# Antibody Fv variants against UPF0235 protein ZRA01_07530

The target is UPF0235 protein ZRA01_07530 from Betaproteobacteria.

Target sequence: MSWYAQAADGSLILTLHIQPGARKTEIAGLHGGALKIRLAAPPVDGKANAALLGFLAKTCGVSKSAVELISGDSSRAKRVRLRGADLDRVAGLAGD

Starting Fv, with VH and VL each numbered sequentially: VH: QVQLQQSGPRLVRPSQTLSLTCAISGDSISNSQVAWNWIRQSPSRGLEWLGYTSLSRKQLNDYAVSVKSRITVNPDTSRNQFTLQLNSVTPEDTALYYCARYSSEGPRVYWGQGTLVTVSS VL: QSALTQPASVSGSPGQSITISCTGTSSDIGGGYGVSWYQQHPDKAPKVLLYYDNKRPSGVSSRFSGSKSGNTASLTISGLQAEDQADYHCSSQGDTTAGVFGGGTKLTVL

Predicted starting complex, target first:
Amino acid sequence: MSWYAQAADGSLILTLHIQPGARKTEIAGLHGGALKIRLAAPPVDGKANAALLGFLAKTCGVSKSAVELISGDSSRAKRVRLRGADLDRVAGLAGD
Amino acid sequence: QVQLQQSGPRLVRPSQTLSLTCAISGDSISNSQVAWNWIRQSPSRGLEWLGYTSLSRKQLNDYAVSVKSRITVNPDTSRNQFTLQLNSVTPEDTALYYCARYSSEGPRVYWGQGTLVTVSS
Amino acid sequence: QSALTQPASVSGSPGQSITISCTGTSSDIGGGYGVSWYQQHPDKAPKVLLYYDNKRPSGVSSRFSGSKSGNTASLTISGLQAEDQADYHCSSQGDTTAGVFGGGTKLTVL
């Protein structure tokens, strides 16, 4: 299973594994069928989720409003929708 | 302005392969923010998404489970078009077939003119 | 793959409000994927009416609105007009597919 997929509307769905409380926000490769991301944010309330969405917007070159958490609000396993993202850029996040 | 022009046969015999083509003007088949879809419509099943292709560093595809074993959607960069092949057709595949351009950057969907395909002996 | 469930038909009189439902599962509508609504007049391709649950493209009347709760999405048409007589389709992404449609609803304006 790929950690990213394109929906029929051209948007991308990312399957993520999140490790909050890290010293540095970074992509840490793959974790099973998910992209692992370490977050420099505490694992409390909505701050980790906001940090994640902001990091993805910057990394993928889209506005913050184009990044939406679609599942996993209180879980390490999250799904995120990206609108207007370049498929090639996103595919490269895992390192090739 | 983006336009999609369909071509292909209107009558196909059972067990044969249905092949349709969708020619693109006003955009490129290689636009990585676009998914190129086939959708069909029949009185008994309504609108039915069949599959898509997207072309980036590599070709991506996904297909509806109901047709996954019989369907192929391929881009053709030299002619700026994409195709549908549906193998082993039966009368239940009789439908109005549309190609459609979906973009993650905006809500507008561009549709081909539609091709009514009848599967019959 | 599962189809989304819509009523086969609804009707209303000019000036009234009507609602068309679209019910799926936790694997599609309930899974946080956006719902789109399409209007289709006879012999025409479908036209996007709403996308991502409740967003309205430029040129679409504010009489059309959308909502979603649990596994059910709804299209509401207020101030019903004769030109609203058409077929209406919902769609969403499923967990194992890039798209799925409802069976469609025929709206009759009395």

All structures and outcomes described here are computational predictions, not measurements.

## Round 1: VH Asn37Val + VH Tyr52Gln

The pair VH Asn37Val + VH Tyr52Gln ranks far lower than the start, which remains the running best. Originally, VH Asn37 hydrogen-bonds to the backbone of target Ala8, while VH Tyr52 lies against target Gln6 and bonds to its backbone. The variant cannot be placed reliably on the target. Valine lacks the amide and glutamine the aromatic ring, and either loss could be responsible.

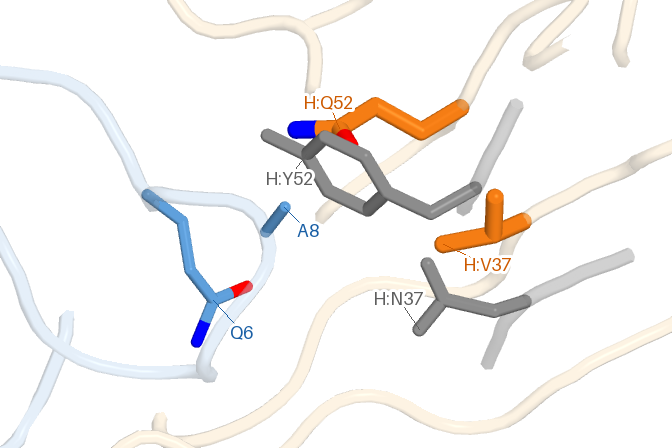
VH Asn37Val + VH Tyr52Gln, with old side chains in gray, new ones in orange, and target Gln6 and Ala8 in blue. Only one of the repeated predictions is pictured each time, with dashes for its possible hydrogen bonds; the discussion ignores those that don't recur across predictions.

## Round 2: VH Ser103Gly

With VH Ser103Gly, the design ranks far lower, so serine stays. This CDR-H3 residue only grazes target Asp9, so its contacts do not explain why the variant lacks a dependable binding mode. Glycine may make the loop too flexible to hold its neighbors in position.

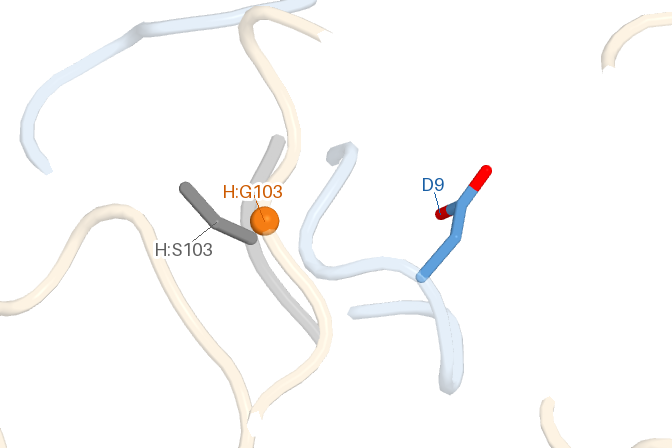
VH Ser103Gly beside target Asp9.

## Round 3: VH Gln33Arg

VH Gln33Arg ranks higher and becomes the running best. The CDR-H1 glutamine hydrogen-bonds to the backbone of target Gly84, whereas arginine rests against target Ala85 and Asp86. A long, positive side chain plausibly suits this acidic stretch of loop, enough to offset a lost contact between VH Tyr102 and target Ala8.

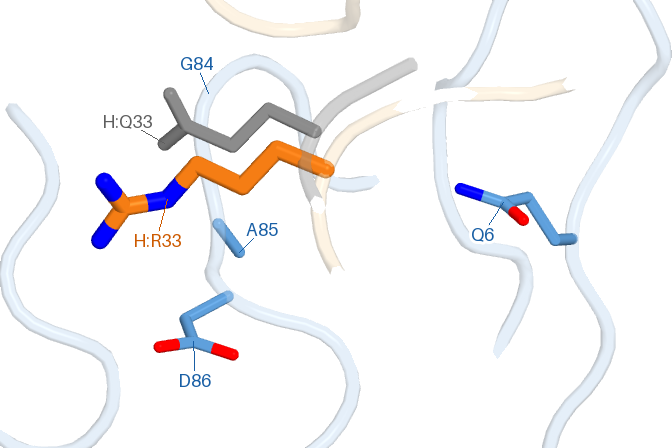
VH Gln33Arg with target Gln6, Gly84, Ala85 and Asp86.

## Round 4: VH Tyr52Glu

The replacement VH Tyr52Glu ranks far below the running best and is dropped. The CDR-H2 tyrosine bonds to the backbone of target Gln6 and packs against target Ala8. With glutamate, no trustworthy complex emerges. A carboxylate probably makes a poor substitute for a ring beside an alanine methyl group, and it cannot donate a hydrogen bond.

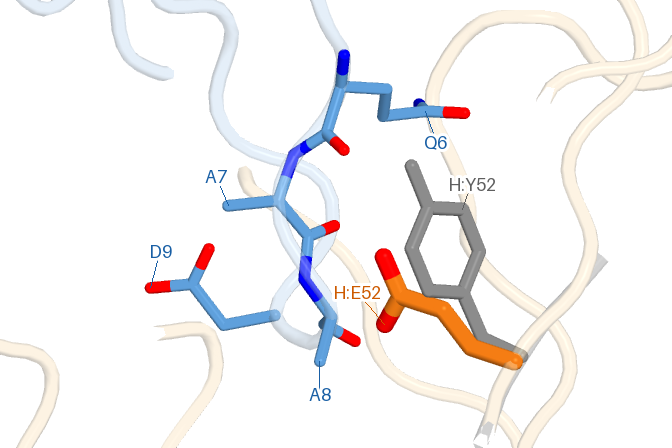
VH Tyr52Glu, superimposed on the earlier design's pose, with target Gln6 through Asp9.

## Round 5: VH Arg33Ser

VH Arg33Ser sends the design far lower in rank, and arginine is retained. Where arginine packs against target Ala85 and Asp86, serine only brushes target Gln6, Gly10 and Asp86. A new contact between VH Glu105 and target Gly84 does not compensate. Since both glutamine and arginine engage this target loop, serine appears too short.

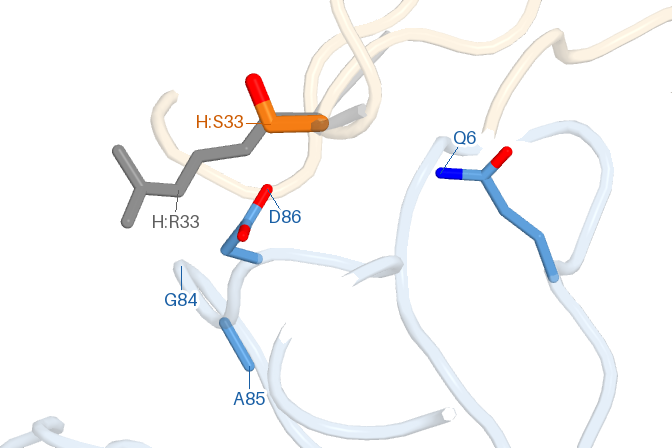
VH Arg33Ser with target Gln6, Gly84, Ala85 and Asp86.

## Round 6: VH Pro107Met

The variant carrying VH Pro107Met ranks higher and takes over as the running best. Proline makes no consistent contact with the target, but methionine reaches from CDR-H3 to target Asp9.

The surroundings shift too. VH Ser104 exchanges its contacts with target Gly10 and Gly84 for a hydrogen bond to the backbone of target Ser11. VL Tyr33 gains packing against target Ile13 and bonds through its own backbone to target Arg81, while VH Arg33 leaves target Ala85. The benefit may come from the added packing, from freeing the loop of proline's constraint, or from both.

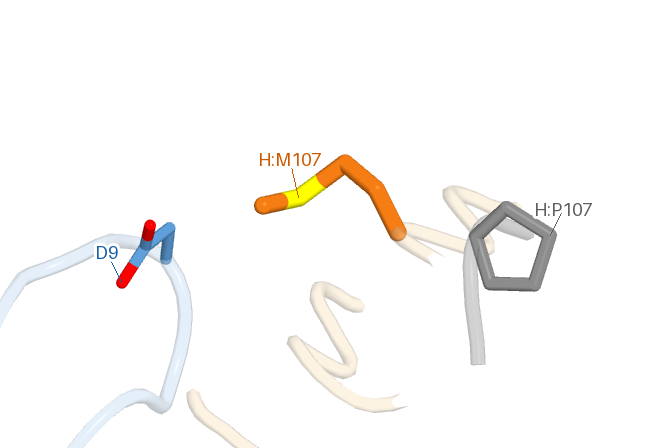
VH Pro107Met beside target Asp9.

## Round 7: VH Met107Asn

VH Met107Asn ranks lower, so methionine is kept. Asparagine fails to maintain the contact with target Asp9. VH Ser104 regains its backbone bond with target Gly84 but loses those to target Asp9 and Ser11, and VH Tyr52 separates from target Ala7. Of the three residues tried, only methionine steadily meets the target, suggesting that a long, flexible side chain matters.

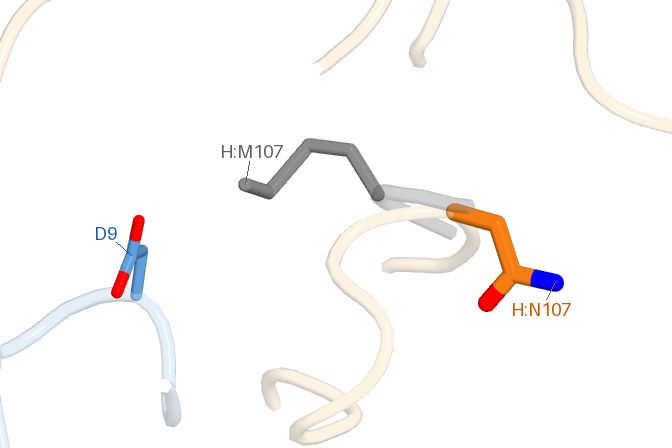
VH Met107Asn beside target Asp9.

## Round 8: VH Tyr102Val

A lower rank follows VH Tyr102Val, which is set aside. Both residues pack against target Asp9, and VL Gln93 now joins in. However, VL Tyr33 loses its contacts with target Ile13 and Arg81, and VL Tyr51 loses a hydrogen bond to target Arg83. A small, branched residue in CDR-H3 may alter how VL sits on the target.

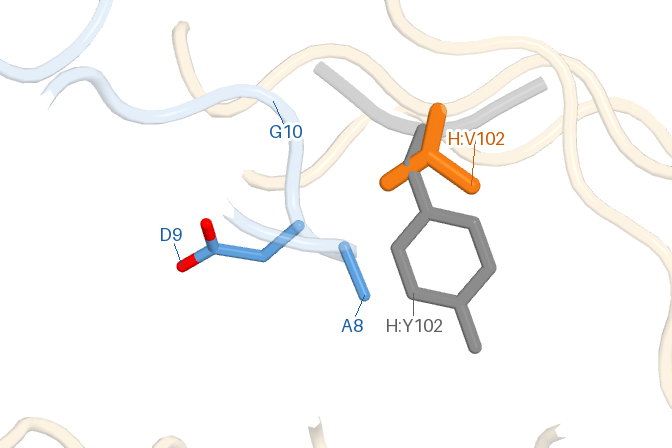
VH Tyr102Val with target Ala8, Asp9 and Gly10.

## Round 9: VH Tyr52Asp + VL Tyr52Phe

Together, VH Tyr52Asp + VL Tyr52Phe rank far lower, and neither is kept. In the running best, VH Tyr52 bonds to the backbone of target Gln6 and covers target Ala7 and Ala8. VL Tyr52, in CDR-L2, hydrogen-bonds to target Asp9 and Ser11 and lies against target Arg81 and Arg83.

The variant's placement is too uncertain to interpret. Round 4 suggests that an acid at VH position 52 could suffice for the drop, but removing the VL hydroxyl may also contribute.

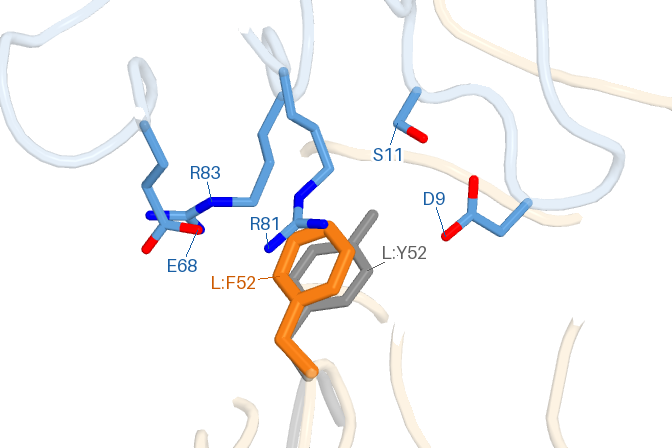
VL Tyr52Phe, superimposed on the earlier design's pose, with target Asp9, Ser11, Glu68, Arg81 and Arg83.

## Round 10: VH Leu55Ala + VL Gly99Met

The combination VH Leu55Ala + VL Gly99Met ranks higher, and both replacements enter the running best. VH position 55, in CDR-H2, has no lasting target contact before or after. In CDR-L3, methionine packs against target Ala8, where glycine offers no steady contact.

Elsewhere, the VH Val34 backbone bonds to target Gln6 and VL Gln93 meets target Asp9, while VL Tyr51 loses its bond to target Arg83. Closer enclosure of target Ala8 is a plausible explanation, although neither replacement is tested alone.

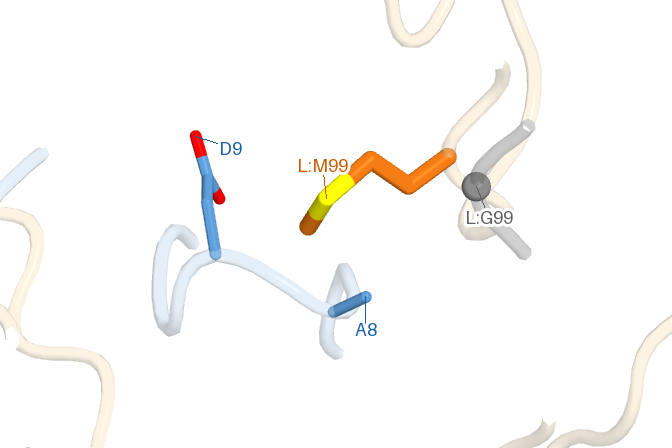
VL Gly99Met with target Ala8 and Asp9.

## Round 11: VL Thr97Val

VL Thr97Val ranks about level with the running best, which keeps threonine. Valine preserves this CDR-L3 position's packing against target Ala7 and its backbone-to-backbone bond with target Ala8, losing only the contact with target Gln6. The two side chains have similar shapes, and the hydroxyl seems dispensable.

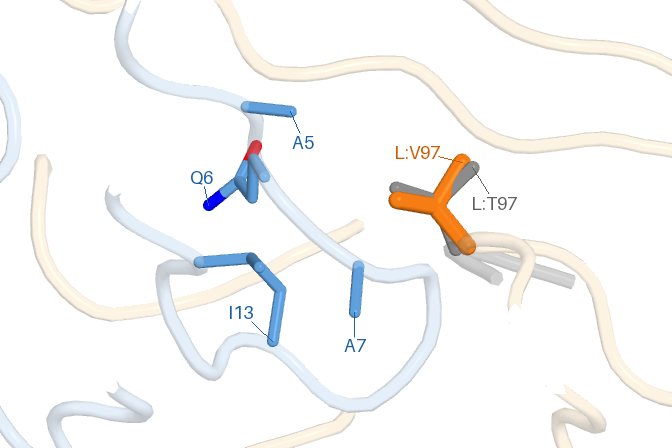
VL Thr97Val with target Ala5, Gln6, Ala7 and Ile13.

## Round 12: VH Asn37Asp

The design ranks far lower with VH Asn37Asp, so asparagine remains. Its amide bonds to the backbone of target Ala8 and sits against that residue, whereas the aspartate variant yields no credible arrangement of the complex. Aspartate is nearly the same size, so the likely costs are a lost hydrogen-bond donor and a charge in a closely packed site.

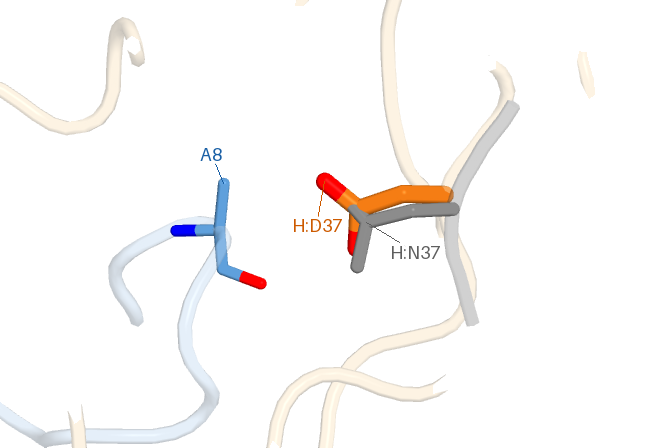
VH Asn37Asp, superimposed on the earlier design's pose, with target Ala8.

## Round 13: VH Ser54Leu + VH Arg57His

VH Ser54Leu + VH Arg57His, both in CDR-H2, rank lower and are discarded. Leucine trades serine's hydrogen bond to target Gln6 for packing against target Gln6 and Leu87. Arginine bonds to target Asp88 through its backbone; histidine also bonds to that aspartate and touches target Leu87.

Hydrogen bonds from VH Val34 to target Gln6 and from VH Ser56 to target Asp88 disappear. The extra packing apparently cannot repay the disturbed polar network, though the effects of the two replacements cannot be separated.

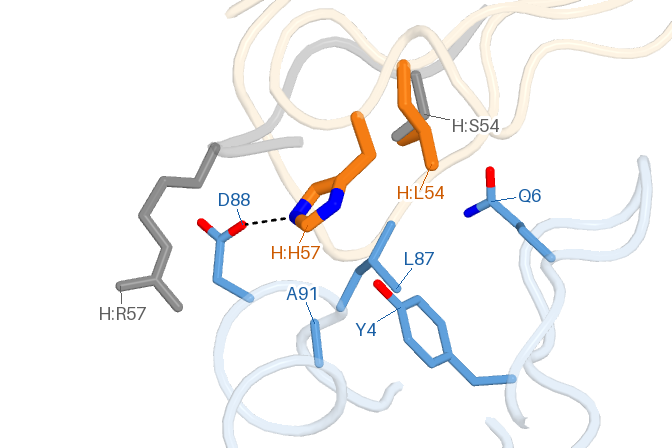
VH Ser54Leu + VH Arg57His, with the old binder superimposed on the new pose, beside target Tyr4, Gln6, Leu87, Asp88 and Ala91.

## Round 14: VH Tyr102Arg

The rank is essentially unchanged by VH Tyr102Arg, and tyrosine stays. Arginine maintains the packing against target Asp9, adds contact with target Ala8 and bonds to its backbone. Meanwhile, VL Met99 loses its contact with that alanine, so gain and loss may cancel. Alongside the valine result, this suggests that size matters more here than aromaticity.

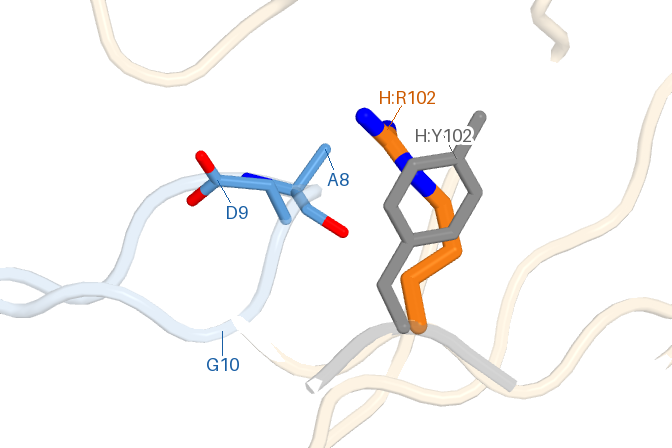
VH Tyr102Arg with target Ala8, Asp9 and Gly10.

## Round 15: VH Lys58Tyr

VH Lys58Tyr ranks roughly on a par with the running best and is not adopted. The CDR-H2 lysine only skims target Tyr4 and Asp96, while tyrosine settles against target Asp88 and Ala91. These contacts bring no evident benefit, perhaps because the position is peripheral.

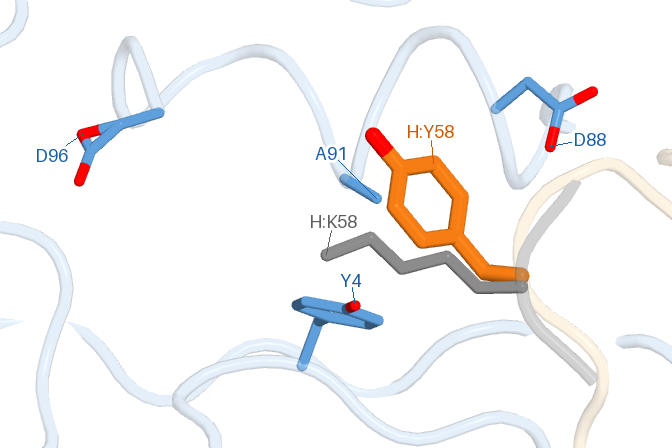
VH Lys58Tyr with target Tyr4, Asp88, Ala91 and Asp96.

## The overall best design

The round 10 design is the overall best, carrying VH Gln33Arg + VH Leu55Ala + VH Pro107Met + VL Gly99Met. It ranks far higher than the start, and its interface is predicted with confidence.

Final Fv: VH: QVQLQQSGPRLVRPSQTLSLTCAISGDSISNSRVAWNWIRQSPSRGLEWLGYTSASRKQLNDYAVSVKSRITVNPDTSRNQFTLQLNSVTPEDTALYYCARYSSEGMRVYWGQGTLVTVSS VL: QSALTQPASVSGSPGQSITISCTGTSSDIGGGYGVSWYQQHPDKAPKVLLYYDNKRPSGVSSRFSGSKSGNTASLTISGLQAEDQADYHCSSQGDTTAMVFGGGTKLTVL

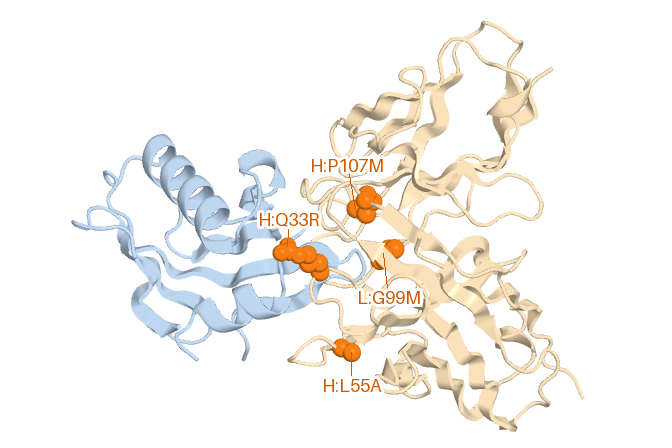
The whole final complex, with the target in pale blue, the binder in pale orange, and side chains that differ from the start as orange spheres.

## What this target wants from a binder

The predictions favor enclosing target Gln6 through Asp9 with close packing and hydrogen bonds, including bonds to the target backbone. The amide of VH Asn37 and the ring and hydroxyl of VH Tyr52 appear central. Around them, the favored residues are a long methionine at VH 107 and a large tyrosine or arginine at VH 102. Methionine at VL 99 also fits, though it is supported only together with VH Ala55. Threonine and valine serve about equally at VL 97.

Along target Gly84 through Asp88, the predictions favor the reach of arginine at VH 33, with small hydrogen-bonding serines at VH 32 and 56. Nearby, VH Ser54 bonds to target Gln6. VL Tyr33 and VL Tyr52 extend the modelled interface over target Ile70, Arg81 and Arg83, although neither is varied alone.

The changes predicted to do harm are acids at VH 37 or 52, glycine at VH 103, and shorter side chains such as serine at VH 33, valine at VH 102 and asparagine at VH 107. VH Ser54Leu + VH Arg57His, which gains packing while giving up hydrogen bonds, is also disfavored.